# Designing a minibinder for a DUF1499 protein

The target is a DUF1499 domain-containing protein from Bacillus coahuilensis.

Target sequence: MVIQIQNPLTPCKRGSKNCVSSVNNPSHSYSYIEPISFHNTPSSGDILSLIKSELKNDRHATLTEERDHFLHYVFTTSWLNFKDEVYFFHDQNEKVVHIKSSSRIGYYDFHTNRKRLDRIRHAIETNMQIK

Starting binder sequence: QSLEYLISQFSPEIRKAAFELFKKFVAAEDNEAALDEVHAELQKLKKQYGKDLVKAAMKYIDYYMKEKEHHQ

A model of the two together, with the target as the first chain:
């Protein structure tokens, strides 16, 4: 039996102030963040390697799971010393990387999760020059 | 657990400083510039009082945000 790879990312809970994801409804302004888009068609291997290379030197980031189209990291915040769950899923058909960053506990993140994903997006786009 | 119980774990000095920061958080409402200032002040207070200040401030903030939690 062939197991089809499906997007494992789930939307942030409605009204959440400590979670952002690209699989949320775009009208949910606090929770929605755009996926990373590509104009070319890099392989999943190349995309995941670029993400891992970007995060390799981030002392707060720990890779906890990797699959062919998927990465899961845990980040430790320096200001709160709590854990945030960060996910990447490459959707080959949509030509995007779906992203999510959510705090493991609490109710407010001072936009830490969005700022983290914005920084990562910027670094990826700069290194690939794929804006 | 009640907020009073949760915050009683911290020294009076820490509780007072955290509460003063929390009042600024509440006054900021949805003003993003004001929230950025609160966050910056939290980081400064962490340097002065250590991680317990951050823990106490976040107990106040999370309690307040949990009570406001209506997902619309």
């Amino acid at each position: 039996m062939v197991i089809q790879i499906q997007n494992p990312l789930t939307p942030c809970k409605r009204g959440s102030k400590n979670c952002v994801s690209s699989v949320n409804n775009p009208s949910h302004s606090y929770s929605y963040i755009e996926p990373i888009s590509f104009h070319n068609t890099p392989s999943s291997g190349d995309i995941l390697s670029l993400i891992k290379s970007e995060l390799k030197n981030d002392r707060h980031a720990t890779l906890t799971e990797e699959r062919d189209h998927f990465l899961h990291y845990v980040f430790t915040t320096s200001w709160l010393n709590f854990k945030d769950e960060v996910y990447f899923f490459h959707d080959q058909n949509e030509k995007v990387v779906h992203i999510k960053s959510s705090s493991r506990i609490g109710y407010y993140d001072f936009h830490t999760n969005r700022k983290r994903l914005d920084r990562i997006r910027h670094a990826i786009e700069t290194n690939m020059q794929i804006k | 657990q009640s907020l009073e119980y949760l915050i009683s774990q911290f020294s009076p000095e820490i509780r007072k400083a955290a509460f003063e920061l929390f009042k600024k958080f509440v006054a900021a409402e949805d003003n993003e510039a004001a929230l950025d200032e609160v966050h910056a002040e939290l980081q400064k207070l962490k340097k002065q009082y250590g991680k317990d200040l951050v823990k106490a401030a976040m107990k106040y903030i999370d309690y307040y945000m949990k009570e406001k939690e209506h997902h619309q």

Every structure and binding effect below is computed by a model, not measured.

## 1. What does V54D do in binder helix 4?

The predicted effect is strongly negative, so the starting sequence remains the working design. Val54 rests against the target's Leu80, whereas the mutant cannot be placed reliably on the target. Burying a charged carboxylate beside a leucine is probably too costly.

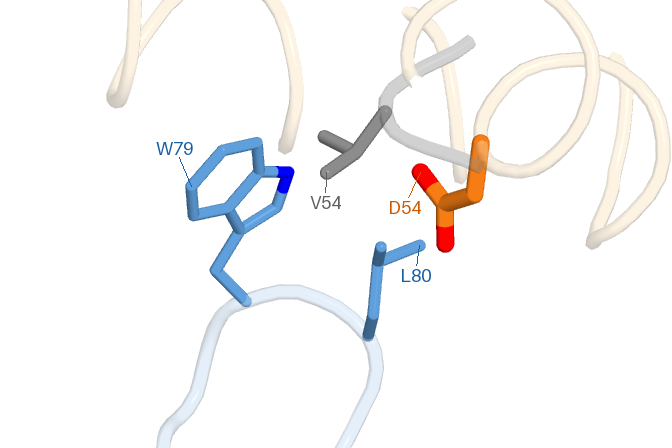
V54D near target Trp79 and Leu80, with the old side chain gray, the new one orange and target residues blue. In every panel, a dashed line is a polar contact in that particular model; a bond that most other predictions lack is treated as absent in the text.

## 2. How does D62Y fare in helix 4?

Computed binding goes down sharply, and Asp62 stays. It sits against the target's Gly106 and Tyr107 and hydrogen-bonds to the backbone of Tyr107 and Tyr108. The mutant has no dependable bound arrangement, likely because a bulky ring cannot reproduce a short carboxylate's grip on this loop.

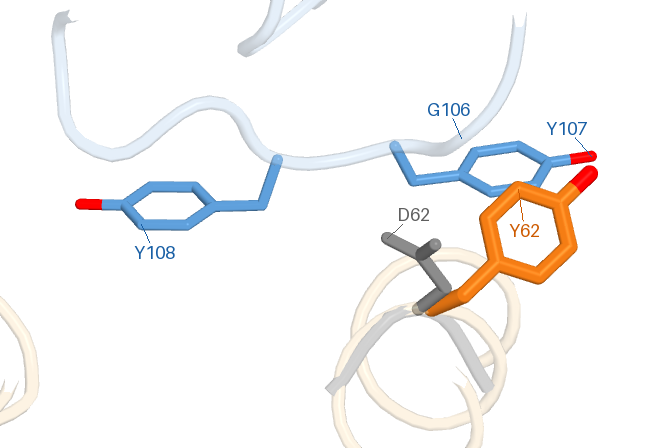
D62Y, overlaid on the working design's pose, with target Gly106, Tyr107 and Tyr108.

## 3. What happens with K51L in helix 4?

This mutant is predicted to bind better and becomes the working design. Lys51 only grazes the target's Asn81, while leucine brushes both Leu80 and Asn81. A nonpolar side chain may suit the neighborhood of Leu80, though such faint contacts explain little.

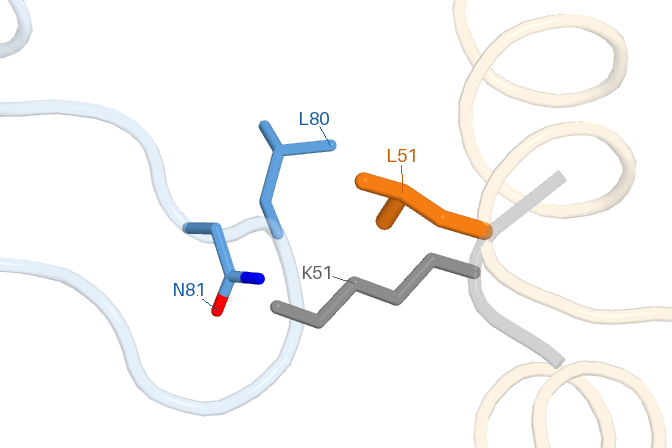
K51L beside target Leu80 and Asn81.

## 4. How does I61T affect binding from helix 4?

The calculation strongly disfavors it, and Ile61 is kept. Isoleucine lies against the target's Tyr108 and Phe110, but with threonine the model finds no convincing complex. The smaller, more polar side chain presumably covers those rings poorly.

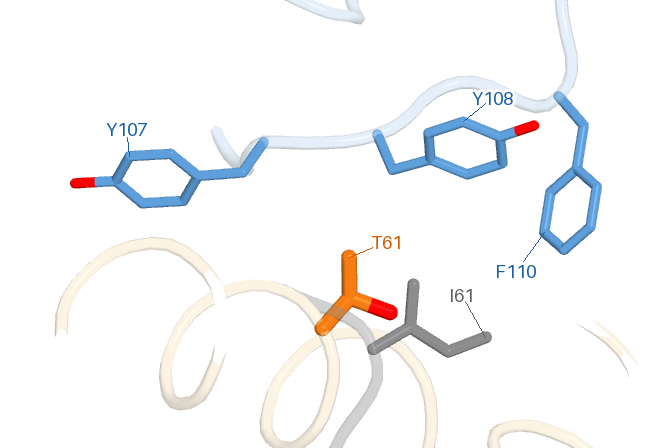
I61T, overlaid on the working design's pose, with target Tyr107, Tyr108 and Phe110.

## 5. What does E32D do in helix 3?

Computed binding is essentially unchanged, and the working design keeps Glu32. Glutamate both leans on the target's His111 and hydrogen-bonds to it. Aspartate, one carbon shorter, loses the packing but retains the bond, which seems enough in this background.

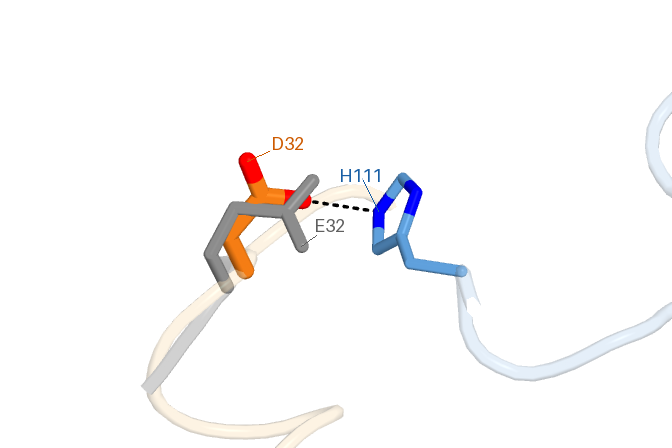
E32D next to target His111.

## 6. How does F25W/E32D/H39N/D62E fare across helices 2 to 4?

The combination is computed to be very unfavorable and is dropped. In the working design, Phe25 meets the target's Tyr108 and Phe110, and His39 meets its Trp79 and Phe110. The mutant resizes both, shortens Glu32 and lengthens the backbone-binding Asp62, leaving its placement uncertain. E32D alone was tolerated, which points toward the others without singling one out.

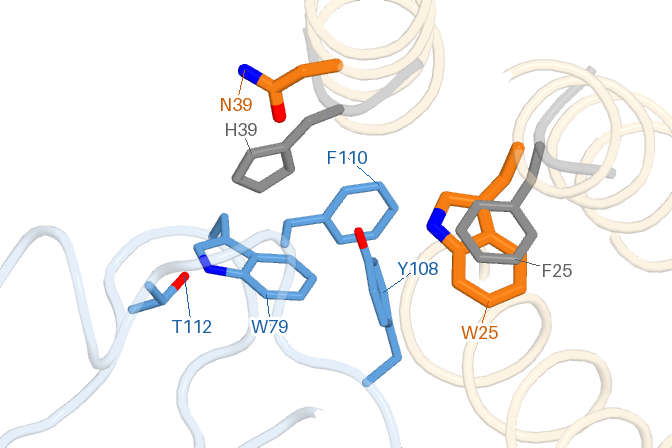
H39N and F25W, overlaid on the working design's pose, with target Trp79, Tyr108 and Phe110.

## 7. What happens with E32K/D36N/K46R/D62L in helices 3 and 4?

This mutant is predicted to bind much worse and is set aside. The original residues all make polar links to the target: Glu32 to His111, Asp36 to Lys115 by a salt bridge, Lys46 to the Ser78 backbone, and Asp62 to the Tyr107 and Tyr108 backbone. No trustworthy complex emerges. Removing these acids is a plausible cause, but the substitutions cannot be separated.

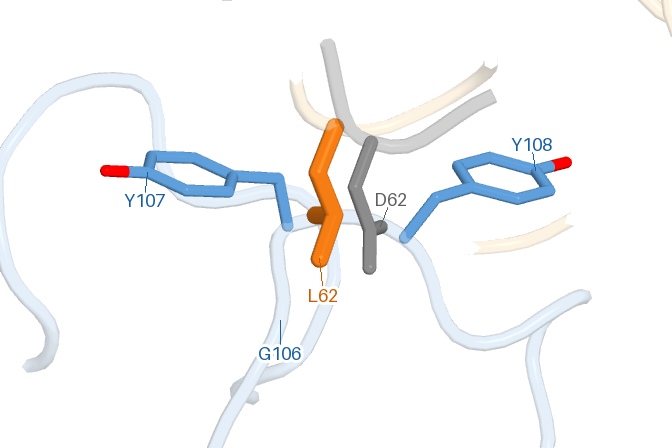
D62L, overlaid on the working design's pose, with target Gly106, Tyr107 and Tyr108.

## 8. What does L42V do in helix 3?

Computed binding falls steeply, so Leu42 remains. Leucine presses against the target's Trp79, while the valine mutant has no well-defined docking position. Valine is also nonpolar, but it may be too short to support the indole ring, and it is less suited to a helix.

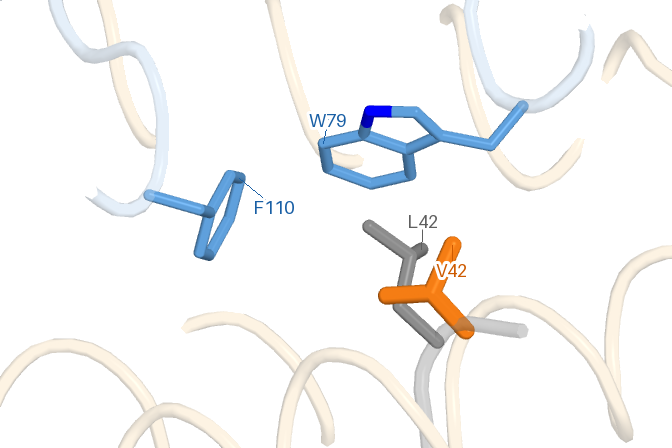
L42V near target Trp79 and Phe110.

## 9. How does H39Q affect binding from helix 3?

The predicted effect is negative, and His39 stays. Glutamine still reaches the target's Trp79 and Phe110. Elsewhere, binder Leu51 settles against target Asn81, but binder Met58 loses contact with Trp79. Histidine's flat ring may organize this aromatic patch better than a flexible amide does.

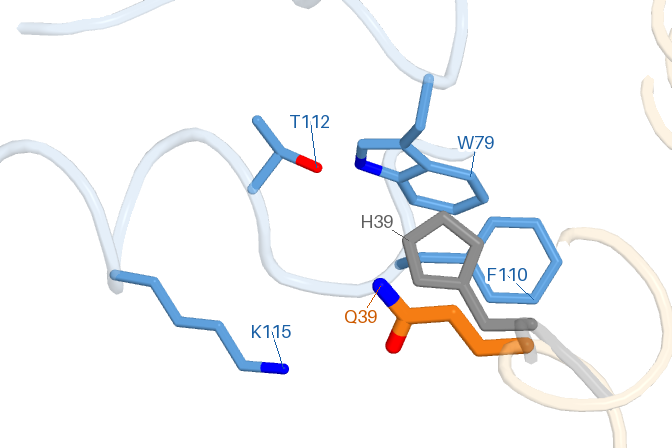
H39Q with target Trp79, Phe110, Thr112 and Lys115.

## 10. What happens with Q43I in helix 3?

The calculation favors it, and Ile43 joins Leu51 in the working design. Both glutamine and isoleucine touch the target's Trp79, but a hydrocarbon is probably the better partner for that ring. Nearby packing also improves: binder Leu51 now rests on target Leu80 and Asn81, and binder Met58 on Leu80.

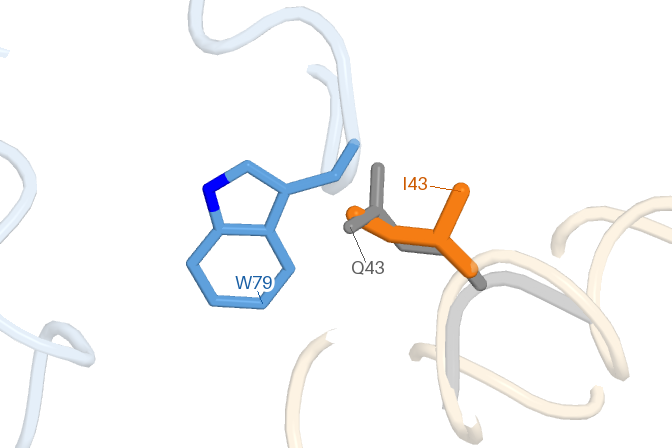
Q43I against target Trp79.

## 11. How does L21N/L51M/K55Y/H71N fare in helices 2 and 4?

Computed binding goes up, and all four substitutions are carried forward. Lys55 had no lasting contact, whereas Tyr55 lies against the target's Leu80 and Phe82. Met51 keeps leucine's contact with Leu80 but gives up Asn81. Positions 21 and 71 make no stable contact before or after. The added aromatic packing is an appealing explanation, but this mutant does not isolate it.

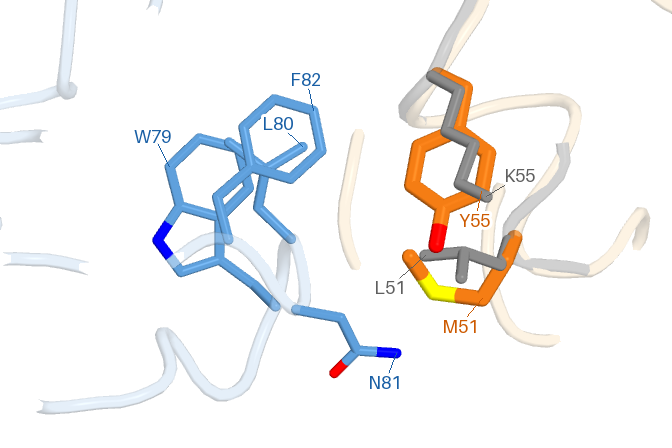
L51M and K55Y with target Trp79, Leu80, Asn81 and Phe82.

## 12. What does E32Y/D36Y/D62K/E69S do in helices 3 and 4?

The predicted effect is heavily negative, and none of these is adopted. The mutant removes the acids facing the target's His111, Lys115 and Tyr107–Tyr108 backbone, along with Glu69, which forms a salt bridge to target Lys13. The model cannot settle on a complex. Lost polar pairing is a likely reason, although no single substitution can be blamed.

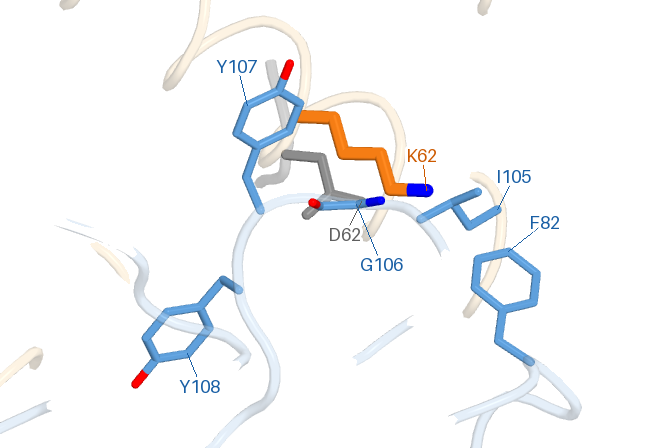
D62K, overlaid on the working design's pose, with target Gly106, Tyr107 and Tyr108.

## 13. How does M65F affect binding from helix 4?

It is computed to be highly unfavorable, so Met65 is retained. Methionine touches the target's Lys17 and Tyr108, and phenylalanine trades Lys17 for Tyr107. Meanwhile, binder Met58 loses target Phe110, binder Asp62 loses its bond to the Tyr108 backbone, and binder Glu69 loses its salt bridge to Lys13. The rigid ring appears to push the helix out of position.

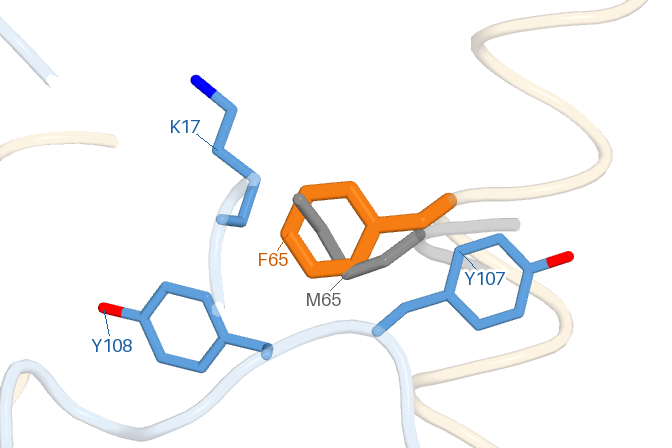
M65F among target Lys17, Tyr107 and Tyr108.

## 14. What happens with E32D in helix 3 of the current working design?

This time the mutant is predicted to bind worse, and Glu32 stays. As in mutant 5, aspartate keeps the hydrogen bond to the target's His111 and loses the packing. The contacts do not explain the different outcomes, but a substitution that is neutral in one background need not be in another.

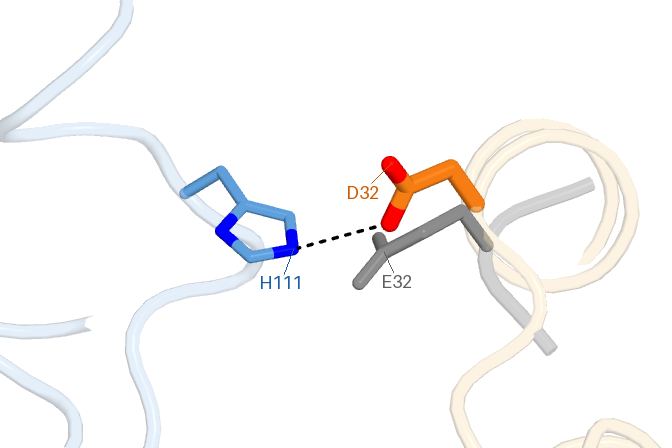
E32D beside target His111.

## 15. How does L35I fare in helix 3?

The calculation disfavors it, and Leu35 is kept. Leucine only skims the target's Tyr108 and Phe110, while isoleucine sits firmly against both and against His111. Binder Asp30 also gains hydrogen bonds to target Tyr30, Tyr108 and His111. However, binder Glu32 loses its bond to His111, and binder Asp62 its bond to the Tyr108 backbone. These losses seem to outweigh the new contacts.

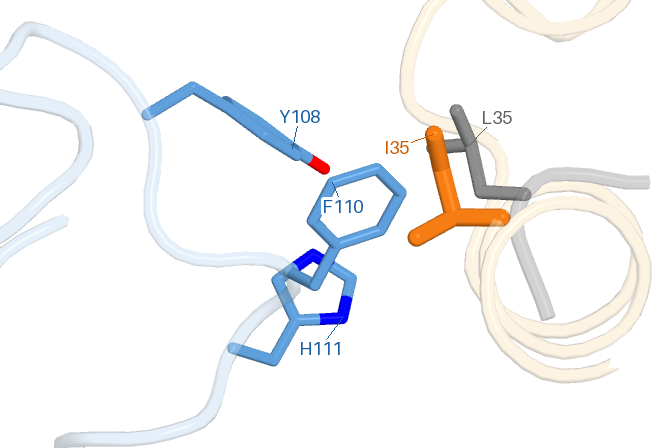
L35I with target Tyr108, Phe110 and His111.

## 16. What does N21L do in helix 2?

Computed binding goes down, so Asn21 stays. This reverses one substitution from mutant 11, suggesting that Tyr55 should not get all the credit there. Neither residue at position 21 holds a contact with the target, so any effect is presumably indirect.

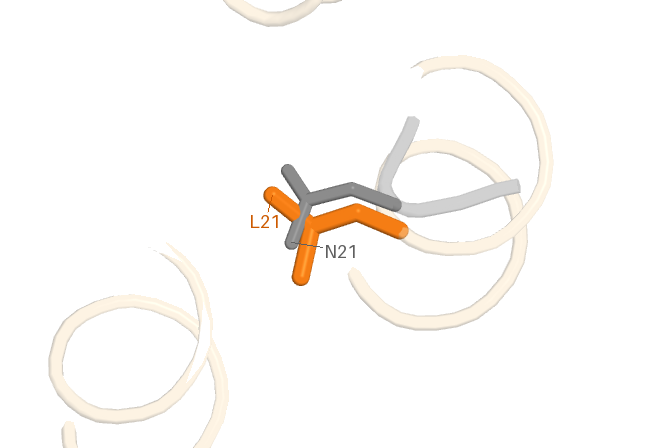
N21L, with no target residue close enough to be drawn.

## What does this target want from a binder?

The best design overall is mutant 11, which carries L21N/Q43I/K51M/K55Y/H71N relative to the start. It is predicted to bind much better than the starting design, and its interface is modelled with confidence.

Final binder sequence: QSLEYLISQFSPEIRKAAFENFKKFVAAEDNEAALDEVHAELIKLKKQYGMDLVYAAMKYIDYYMKEKEHNQ

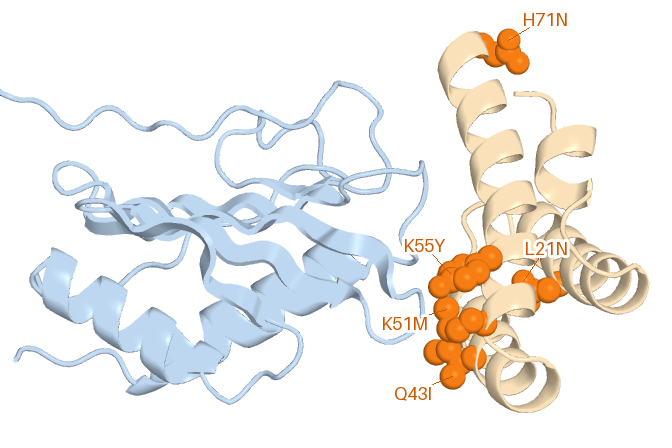
The final complex, with the target pale blue, the binder pale orange and side chains that differ from the start as orange spheres.

The predictions favor a well-fitted, largely nonpolar surface over the target's exposed loops. Binder Leu42, Ile43, Met51, Val54, Tyr55 and Met58 cover the patch formed by target Trp79, Leu80 and Phe82. Binder Phe25, Val38, Met58 and Ile61 cover the patch formed by target Tyr108 and Phe110, and the ring of binder His39 spans Trp79 and Phe110. Position 65 does better with flexible methionine than with phenylalanine.

Around this core, the favored designs keep their polar links. Binder Asp62 holds the target's Tyr107–Tyr108 backbone, and every mutant replacing it is predicted to fare far worse, though only D62Y tests it alone. Binder Glu32 pairs with target His111. Binder Asp36, Lys46 and Glu69 pair with target Lys115, the Ser78 backbone and Lys13 respectively, but were changed only in combinations.

The calculations argue against putting charge at binder position 54, shrinking Leu42 or Ile61, and gaining contacts at 35 or 65 at the expense of the existing hydrogen bonds. They also favor Asn over Leu at 21, so residues away from the interface deserve attention too.